Biochemist: Which surface does this nanobody cover on its target, a GNAT-family N-acetylglutamate synthase from Stappiaceae?

Target: MDLRRAVITDAQAIADLARDAYEHYIPVIKAVPQPMQADYAELIAADEVWLSGPSDQPDASLVLRLQPDHLLLWSIAVAPHRQGSGLGNHLLDFCFQRARDHQKPELRLFTNALMTSNQLWYQRRGFRETRREQIGDKLAVHMSAPVPEA

Starting nanobody: QVQLVETGGGLVQPGGSLRLSCTASGFPISRHPMYWVRQAPGKGLEWLSEIAKVLDRTSYADSVKGRFTISRDNAKNTLYLQMNSLQPDDTAVYFCAKARYGYMISLSDLAYWGQGTQVTVSS

A model of the two together, with the target as the first chain:
Amino acid sequence: MDLRRAVITDAQAIADLARDAYEHYIPVIKAVPQPMQADYAELIAADEVWLSGPSDQPDASLVLRLQPDHLLLWSIAVAPHRQGSGLGNHLLDFCFQRARDHQKPELRLFTNALMTSNQLWYQRRGFRETRREQIGDKLAVHMSAPVPEA
Amino acid sequence: QVQLVETGGGLVQPGGSLRLSCTASGFPISRHPMYWVRQAPGKGLEWLSEIAKVLDRTSYADSVKGRFTISRDNAKNTLYLQMNSLQPDDTAVYFCAKARYGYMISLSDLAYWGQGTQVTVSS
């Protein structure tokens, strides 16, 4: 399983992946998850966007945003038929490696407070909750993990 | 070039209604989440409402839930805010907005704005 940098022509396939991976959360959080709302062409132009699998049907994607003192995991998506296969853990290992490659001491993310299984998964991977933020009708849980030096 | 133009503001008595319009050019509103925000005199920006690009799902700030309705007409490239049961605290300049990367995480992500339309609720 190899991740590759996305190009503009990948934008629709990544958007379709995000829809497939996140649409079941709509009734859970009573809102549309951010990965389903994003403009992937703009993200590909501005951020590190990675995907794996076939170009027309990728099985995973990441959006990573470089910040002065941390790497932000903005979005992670795994195709439904690949969920539970260990692919998510591999993607997170990749995020830690990208943070090391950029010499960032910290990897941060945020997730909806009602996505409790995701929070538990991140906690098992060394993330700790740092704050909560109310943005409209959504409650975001911010989490952070230290990045070990290689 | 992205442009947003709000209309429909005015003076209204408490309990009254107004419908605001926001005509967009330079992008199709059907492909982006769209937002209404307001700024009351001497106050910061307040997010009011979002219409998602997926299924036109709507959401509202608690201060306006049940009184305001966001909608859009994709053929006219126009966003609407129907405001009912207006109170003096609703007096503000109202803006429609579009986020930088297509989605708002914080108000600072709202990169494209109209000039705003004034709503005044007064006896």
């Amino acid at each position: 399983m190899d991740l590759r940098r996305a190009v503009i022509t990948d934008a629709q396939a990544i958007a379709d992946l995000a829809r497939d991976a996140y649409e079941h959360y709509i009734p859970v959080i009573k809102a549309v998850p951010q990965p389903m709302q994003a403009d992937y062409a703009e993200l590909i132009a501005a951020d590190e966007v990675w995907l794996s699998g076939p170009s027309d049907q990728p099985d995973a994607s990441l959006v990573l945003r470089l910040q002065p003192d941390h790497l932000l995991l903005w979005s992670i998506a795994v195709a439904p038929h690949r969920q539970g296969s260990g692919l998510g853990n591999h993607l997170l290992d990749f995020c830690f490696q990208r943070a090391r490659d950029h010499q960032k001491p910290e990897l941060r993310l945020f997730t909806n407070a009602l996505m409790t299984s995701n929070q538990l998964w991140y906690q098992r991977r060394g993330f700790r909750e740092t704050r909560r933020e109310q943005i409209g009708d959504k409650l975001a849980v911010h989490m952070s993990a230290p990045v070990p030096e290689a | 070039q992205v442009q947003l133009v709000e209309t429909g503001g005015g003076l209204v008595q408490p309990g009254g209604s107004l419908r605001l319009s926001c005509t967009a050019s330079g992008f199709p509103i059907s492909r982006h989440p769209m937002y209404w925000v307001r700024q009351a005199p001497g106050k910061g920006l307040e997010w009011l409402s979002e219409i998602a690009k997926v299924l036109d799902r709507t959401s509202y700030a608690d201060s306006v839930k049940g009184r305001f309705t966001i909608s859009r007409d994709n053929a006219k490239n126009t966003l609407y805010l129907q405001m009912n049961s207006l109170q003096p605290d609703d007096t503000a300049v109202y803006f429609c907005a579009k986020a930088r990367y297509g989605y708002m995480i914080s108000l600072s992500d709202l990169a494209y704005w109209g000039q705003g339309t004034q709503v005044t609720v007064s006896s």

Structural biologist: Its CDR2 loop lies along target Val32, Met36 and Gln37, while CDR3 reaches from the helix carrying Glu42 and Leu43 to strands bearing Trp74, Phe110 and Lys138. Numbering is sequential along each chain, not an antibody scheme. All structures and outcomes here are computed predictions, not measurements.

Biochemist: If we swap in Glu50Gln + Tyr103Asn + Ile105Phe, does the predicted grip change?

Structural biologist: Yes, it loosens in the model. Neutral Gln50 forfeits the salt bridge to target Lys138 and the hydrogen bond to Gln37, and short Asn103 no longer reaches that lysine. Phe105 trades target Trp74 for Gln34. The individual costs can't be separated.

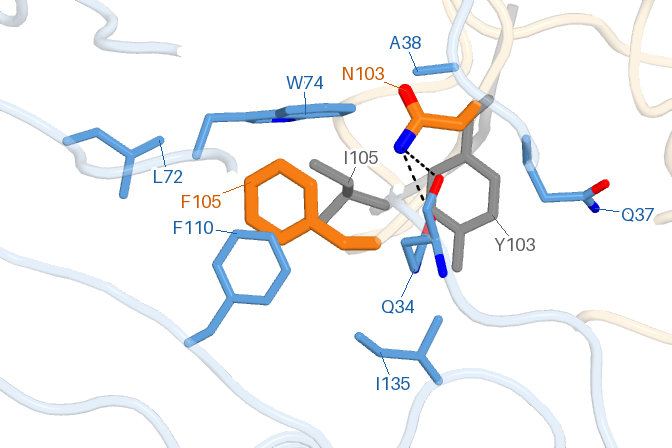
Tyr103Asn + Ile105Phe near target Gln37, Trp74 and Phe110, with old side chains gray, new ones orange and target residues blue. In every panel, a dashed line is a polar contact in that particular model; the description keeps to bonds found in a majority of the models.

Biochemist: Is Ala52Asp + Tyr103Phe likely to hurt the interaction?

Structural biologist: Yes, the predicted damage is large. No reliable placement emerges, so I can only infer why: Asp52 would put charge against hydrophobic target Val32, and Phe103 lacks the hydroxyl that bonds to target Lys138.

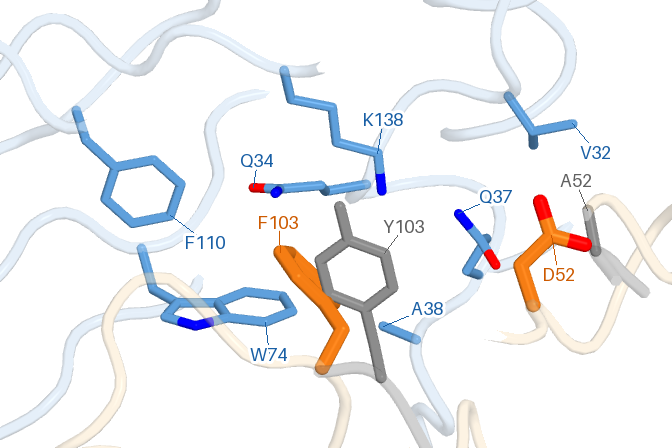
Ala52Asp + Tyr103Phe near target Val32, Gln37 and Lys138.

Biochemist: Tell me whether Gly102Ala gains or loses predicted affinity.

Structural biologist: It loses predicted affinity, and its docking becomes uncertain. Binder Gly102 only grazes target Gln37, Asp39 and Glu42. Perhaps even a methyl crowds them, or the loop needs glycine's backbone freedom.

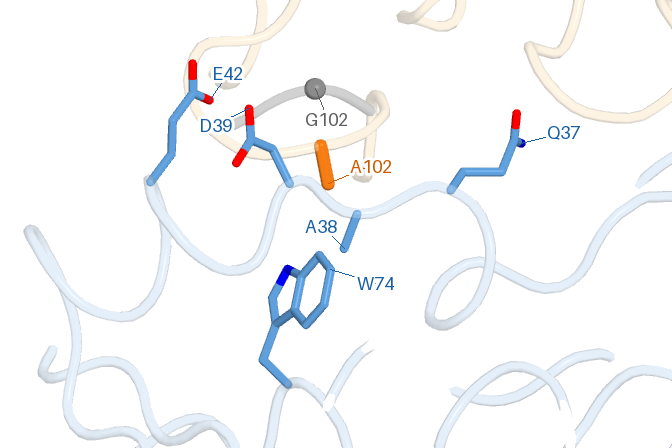
Gly102Ala near target Gln37, Asp39 and Glu42.

Biochemist: With Lys53Arg, does the modelled binder hold on differently?

Structural biologist: Yes, its predicted hold is far weaker, with no trustworthy pose. Binder Lys53 rests against target Gln37 and hydrogen-bonds to it and to Ala38's backbone. Arginine keeps the charge, but its broader tip may not fit.

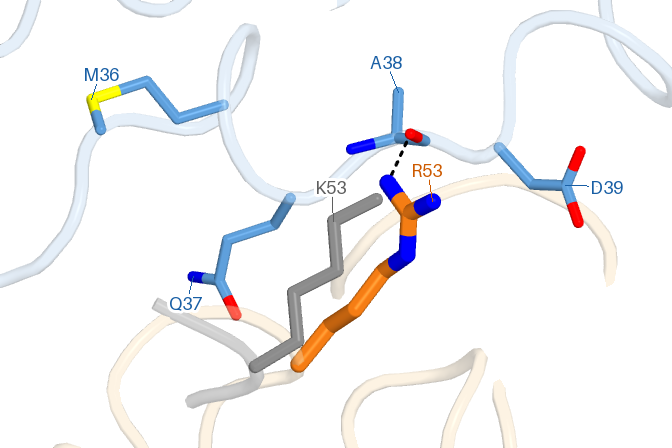
Lys53Arg beside target Met36, Gln37 and Ala38.

Biochemist: Should we expect Tyr101Leu + Ile105Phe to hurt?

Structural biologist: Yes, binding is expected to suffer. Leu101 keeps target Leu43 and Ala46 but loses Glu42, Arg65 and the backbone hydrogen bond with Asp39, suggesting that a ring spans this patch better. Phe105 also exchanges target Trp74 for Ala140, so either mutation could be responsible.

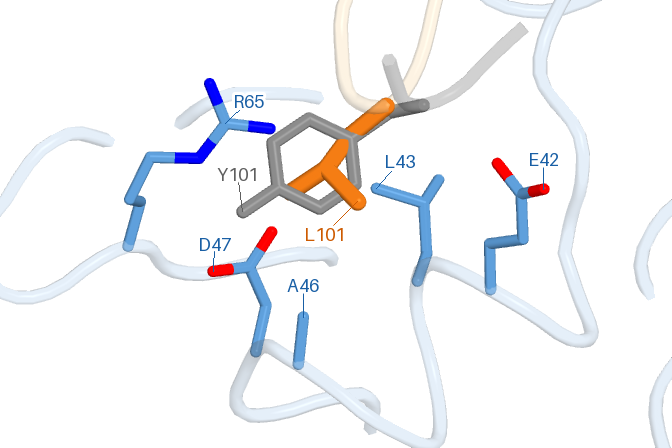
Tyr101Leu among target Glu42, Leu43, Ala46 and Arg65.

Biochemist: Does Gly102Lys + Tyr103Phe gain or lose computed affinity?

Structural biologist: Computed affinity falls sharply, and the new contacts can't be trusted. A long side chain replacing glycine may disrupt CDR3, while phenylalanine again removes the hydroxyl facing target Lys138.

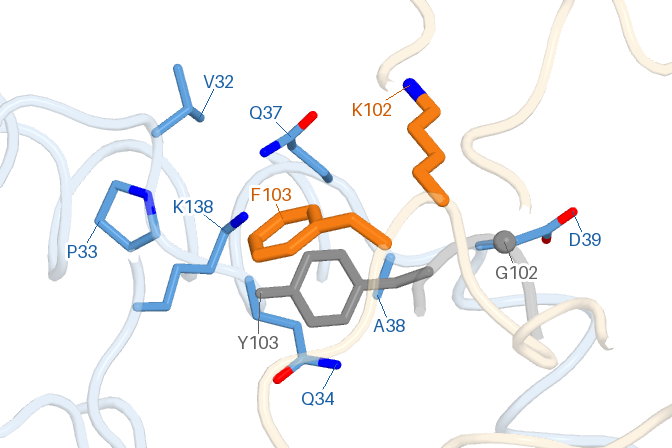
Gly102Lys + Tyr103Phe near target Gln37, Asp39 and Lys138.

Biochemist: If we swap in Arg57Lys, is the predicted hold any different?

Structural biologist: Not really; it is modelled as about equal, so the starting design remains the incumbent. Lys57 keeps target Ala31 and Val32, loses Ile26 and hydrogen-bonds to Lys30's backbone. Binder Lys98 also pairs with target Glu42, without net benefit.

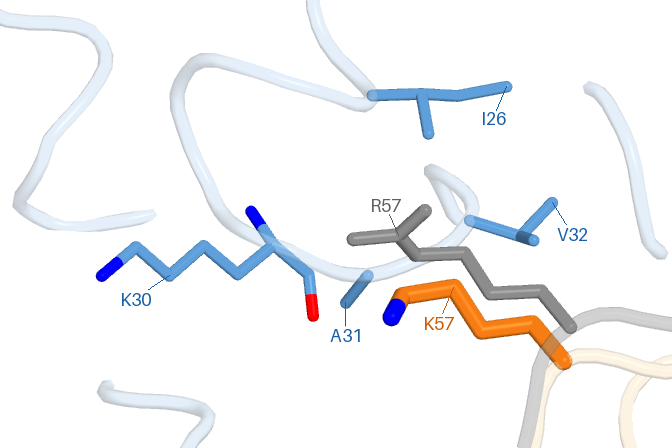
Arg57Lys beside target Ile26, Lys30, Ala31 and Val32.

Biochemist: Is Glu50Asp + Tyr101Asn + Gly102Ser likely to do harm?

Structural biologist: Yes, severe harm is predicted, with no dependable binding geometry. Plausible causes are a shorter reach toward target Lys138, a missing ring against target Leu43, and the loss of glycine's flexibility.

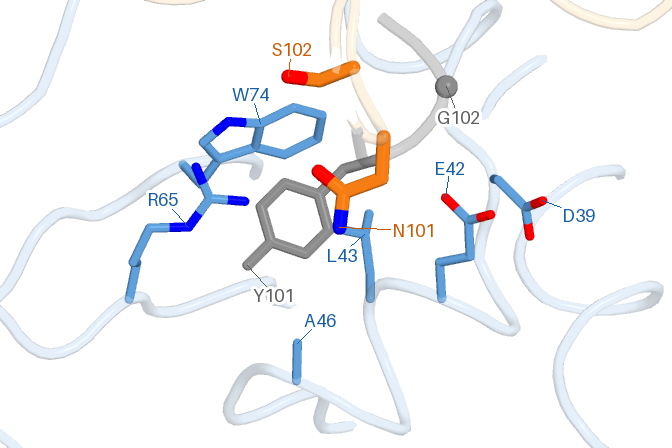
Tyr101Asn + Gly102Ser near target Asp39, Glu42 and Leu43.

Biochemist: Tell me which way Val54Tyr moves predicted affinity.

Structural biologist: It gains predicted affinity and becomes the incumbent. Tyr54 retains valine's contacts with target Val32 and Met36, extends to Arg19 and Ile26, and hydrogen-bonds to Glu23. The ring apparently covers surface that valine can't reach.

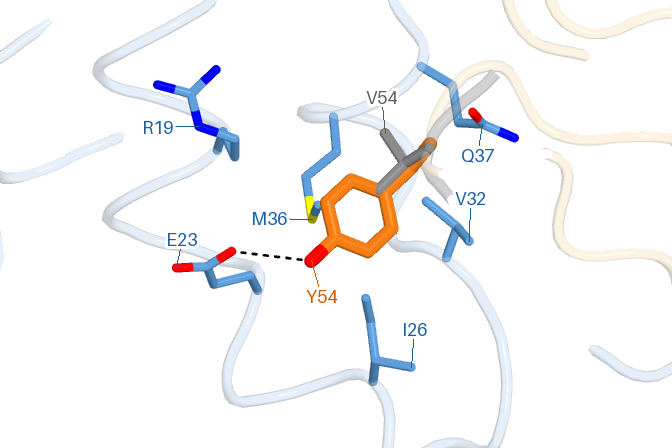
Val54Tyr among target Arg19, Glu23, Ile26, Val32 and Met36.

Biochemist: Does adding His32Tyr + Ile105Val alter the modelled grip?

Structural biologist: Not appreciably in the prediction, so the incumbent stays. Binder Tyr32 adds a hydrogen bond to target Asp39, but smaller Val105 gives up target Gln34 and Trp74. Binder Tyr103 switches its hydrogen bond from target Lys138 to Trp74.

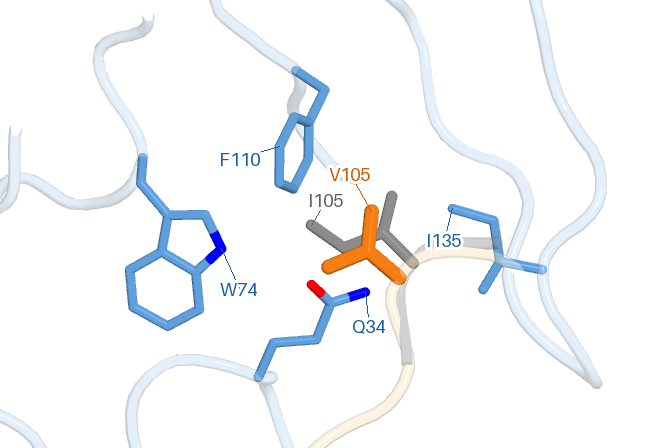
Ile105Val near target Gln34, Trp74 and Phe110.

Biochemist: Is Ile105Val alone likely to hurt?

Structural biologist: No, predicted binding stays about level, and the candidate isn't kept. Val105 leaves target Trp74 while retaining Gln34 and Phe110, so isoleucine's extra carbon seems dispensable.

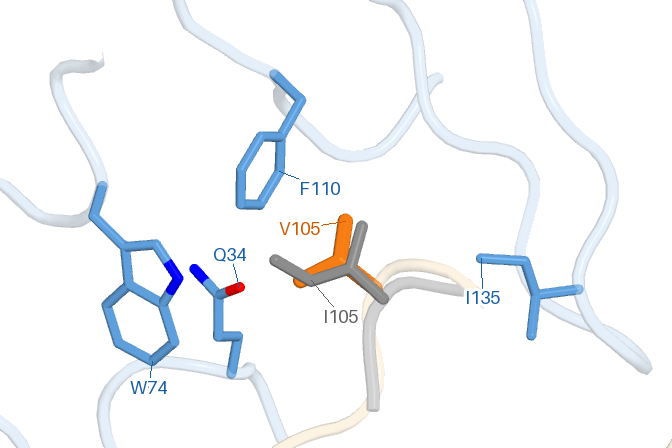
Ile105Val beside target Trp74, Phe110 and Ile135.

Biochemist: Does His32Tyr + Tyr101Phe + Ile105Val gain or lose expected affinity?

Structural biologist: It gains in the prediction, and all three mutations carry forward. Since His32Tyr + Ile105Val is neutral, Tyr101Phe appears decisive in this background. Phe101 keeps tyrosine's contacts, so those don't explain it. Dropping the hydroxyl may suit the nonpolar patch at target Leu43 and Ala46, and binder Arg100 gains a salt bridge to target Glu42.

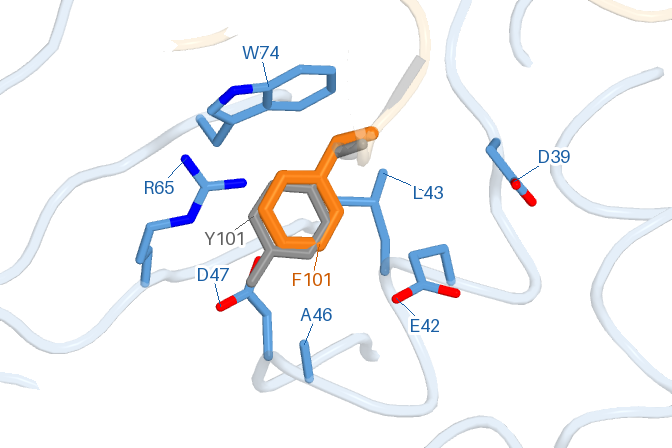
Tyr101Phe among target Glu42, Leu43, Ala46 and Arg65.

Biochemist: If we swap in Val105Phe, does the computed hold change?

Structural biologist: Yes, it is predicted to weaken. Phe105 keeps target Phe110 and adds Ala140, and binder Ser106 hydrogen-bonds to target Glu133. Added contacts don't account for a loss; the ring may simply fit awkwardly.

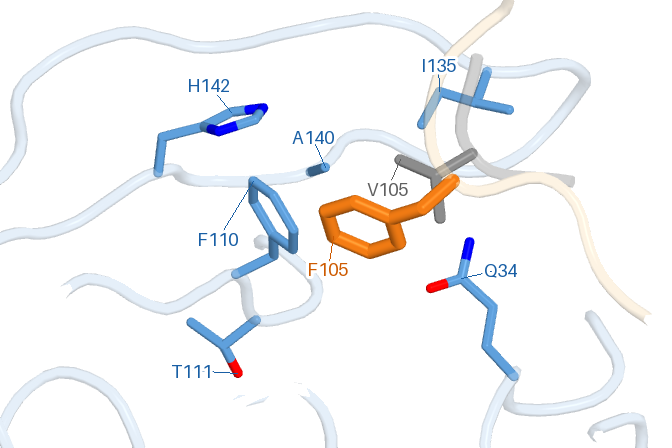
Val105Phe near target Phe110, Ile135 and Ala140.

Biochemist: Would you expect Ser30Gly + Arg57Leu to hurt?

Structural biologist: No, it is predicted to help, making this the incumbent. Leu57 settles against target Ala31, a reasonable nonpolar match, replacing arginine's contacts with Lys30 and Val32. In the binder framework, Trp47 gains target Ile135 and Lys65 forms a salt bridge with target Asp137. Binder position 30 has no consistent contact either way, but could contribute indirectly.

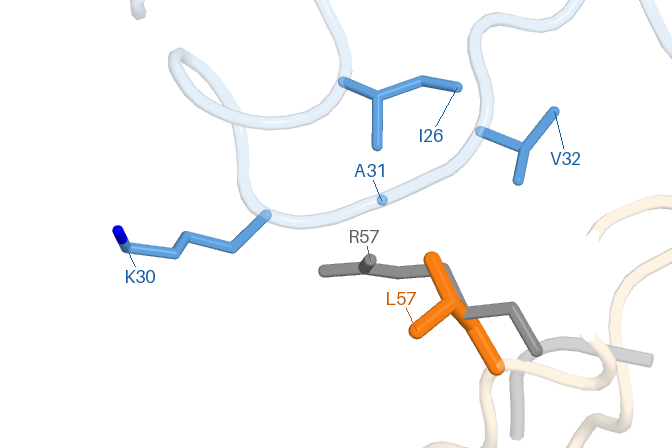
Arg57Leu beside target Lys30, Ala31 and Val32.

Biochemist: Tell me whether Tyr54Val + Leu57Ile + Phe101Tyr raises or lowers modelled affinity.

Structural biologist: Modelled affinity drops steeply. This undoes two mutations associated with gains, although Val54 and Tyr101 keep the incumbent's contacts. Ile57 shifts from target Ala31 to Val32, and binder Arg100 loses its bridge to target Glu42.

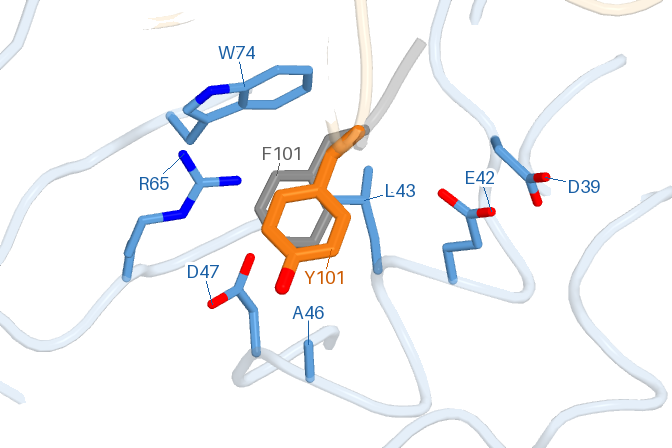
Phe101Tyr near target Asp39, Glu42, Leu43 and Arg65.

Biochemist: With Leu57Val, is the predicted grip different?

Structural biologist: Yes, it slackens in the model. Val57, like isoleucine, touches target Val32 instead of Ala31. Branching next to the backbone may suit this spot poorly; leucine, arginine and lysine all avoid it.

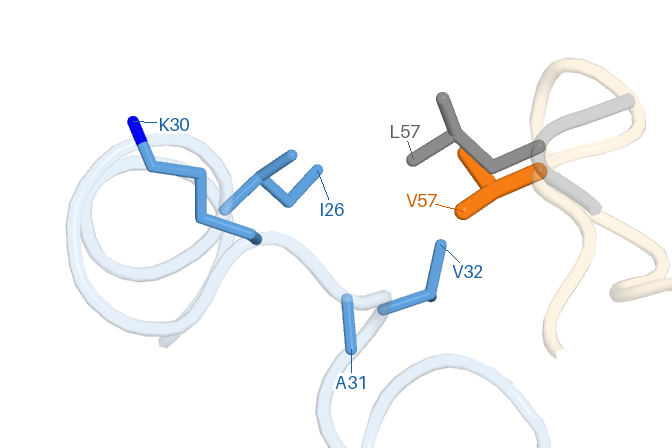
Leu57Val beside target Ile26, Ala31 and Val32.

Biochemist: Is Pro33Glu + Glu50Asp + Leu107Lys likely to hurt?

Structural biologist: Yes, a large loss is predicted, even though Glu33 and Asp50 both form salt bridges with target Lys138. Binder Tyr103 loses its bond to that lysine, Lys53 its backbone bond to target Gln37, and Arg100 its bridge to target Glu42. Lys107 makes no lasting contact. The rearranged charges may upset the existing polar network.

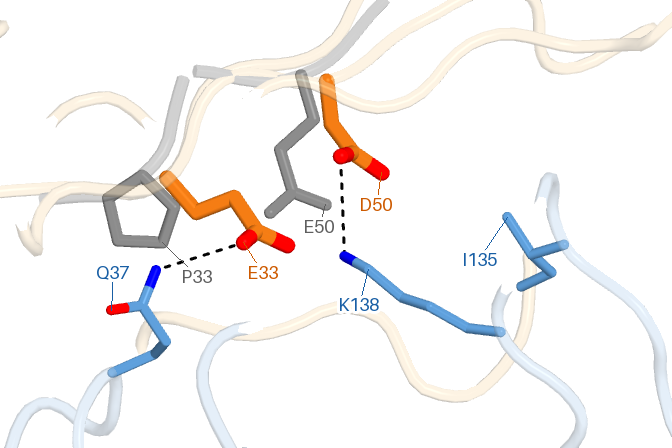
Pro33Glu + Glu50Asp near target Gln37, Ile135 and Lys138.

Biochemist: Does Ala52Tyr + Gly102Leu gain or lose predicted affinity?

Structural biologist: It loses heavily in the prediction and can't be placed with confidence. Both mutations add bulk where tiny residues face the target, near Val32 and Gln37, so crowding is plausible.

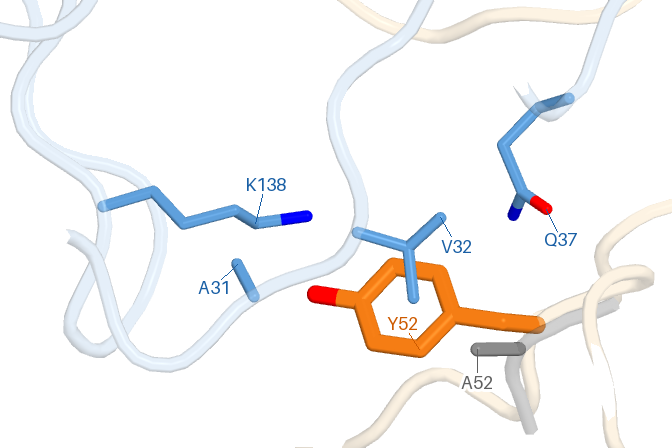
Ala52Tyr near target Ala31, Val32, Gln37 and Lys138.

Biochemist: Which design comes out best overall?

Structural biologist: The one carrying Ser30Gly + His32Tyr + Val54Tyr + Arg57Leu + Tyr101Phe + Ile105Val. It is predicted to bind far better than the start, with moderate confidence in its interface.

Final nanobody: QVQLVETGGGLVQPGGSLRLSCTASGFPIGRYPMYWVRQAPGKGLEWLSEIAKYLDLTSYADSVKGRFTISRDNAKNTLYLQMNSLQPDDTAVYFCAKARFGYMVSLSDLAYWGQGTQVTVSS

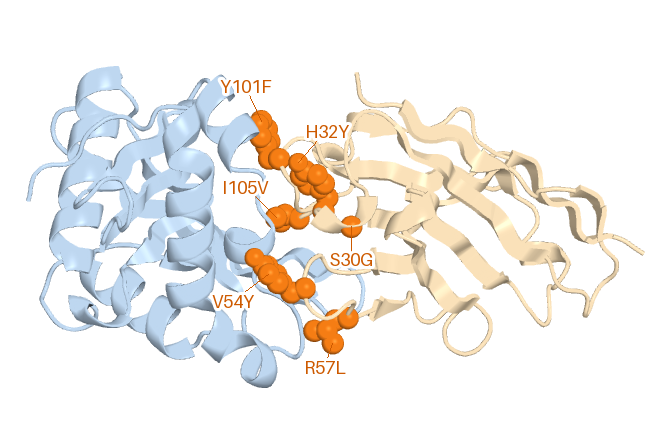
The final complex, with the target pale blue, the binder pale orange and side chains differing from the start as orange spheres.

Biochemist: What does this target want from a binder?

Structural biologist: The predictions favor aromatic packing around a preserved polar core. Binder Tyr54 covers target Val32 and Met36, though its contacts with Arg19, Glu23 and Ile26 don't persist. Binder Phe101 covers target Leu43 and Ala46 while bonding to Asp39 through the backbone. Keep binder Glu50 and Tyr103 on target Lys138, Lys53 on target Gln37, and Arg100 on target Glu42.

They also favor leucine over valine at binder position 57, valine or isoleucine at 105, alanine at 52 and glycine at 102. They disfavor arginine at 53, phenylalanine at 105, and combinations that enlarge the tiny residues, remove the ring at 101 or rearrange the charges around target Lys138.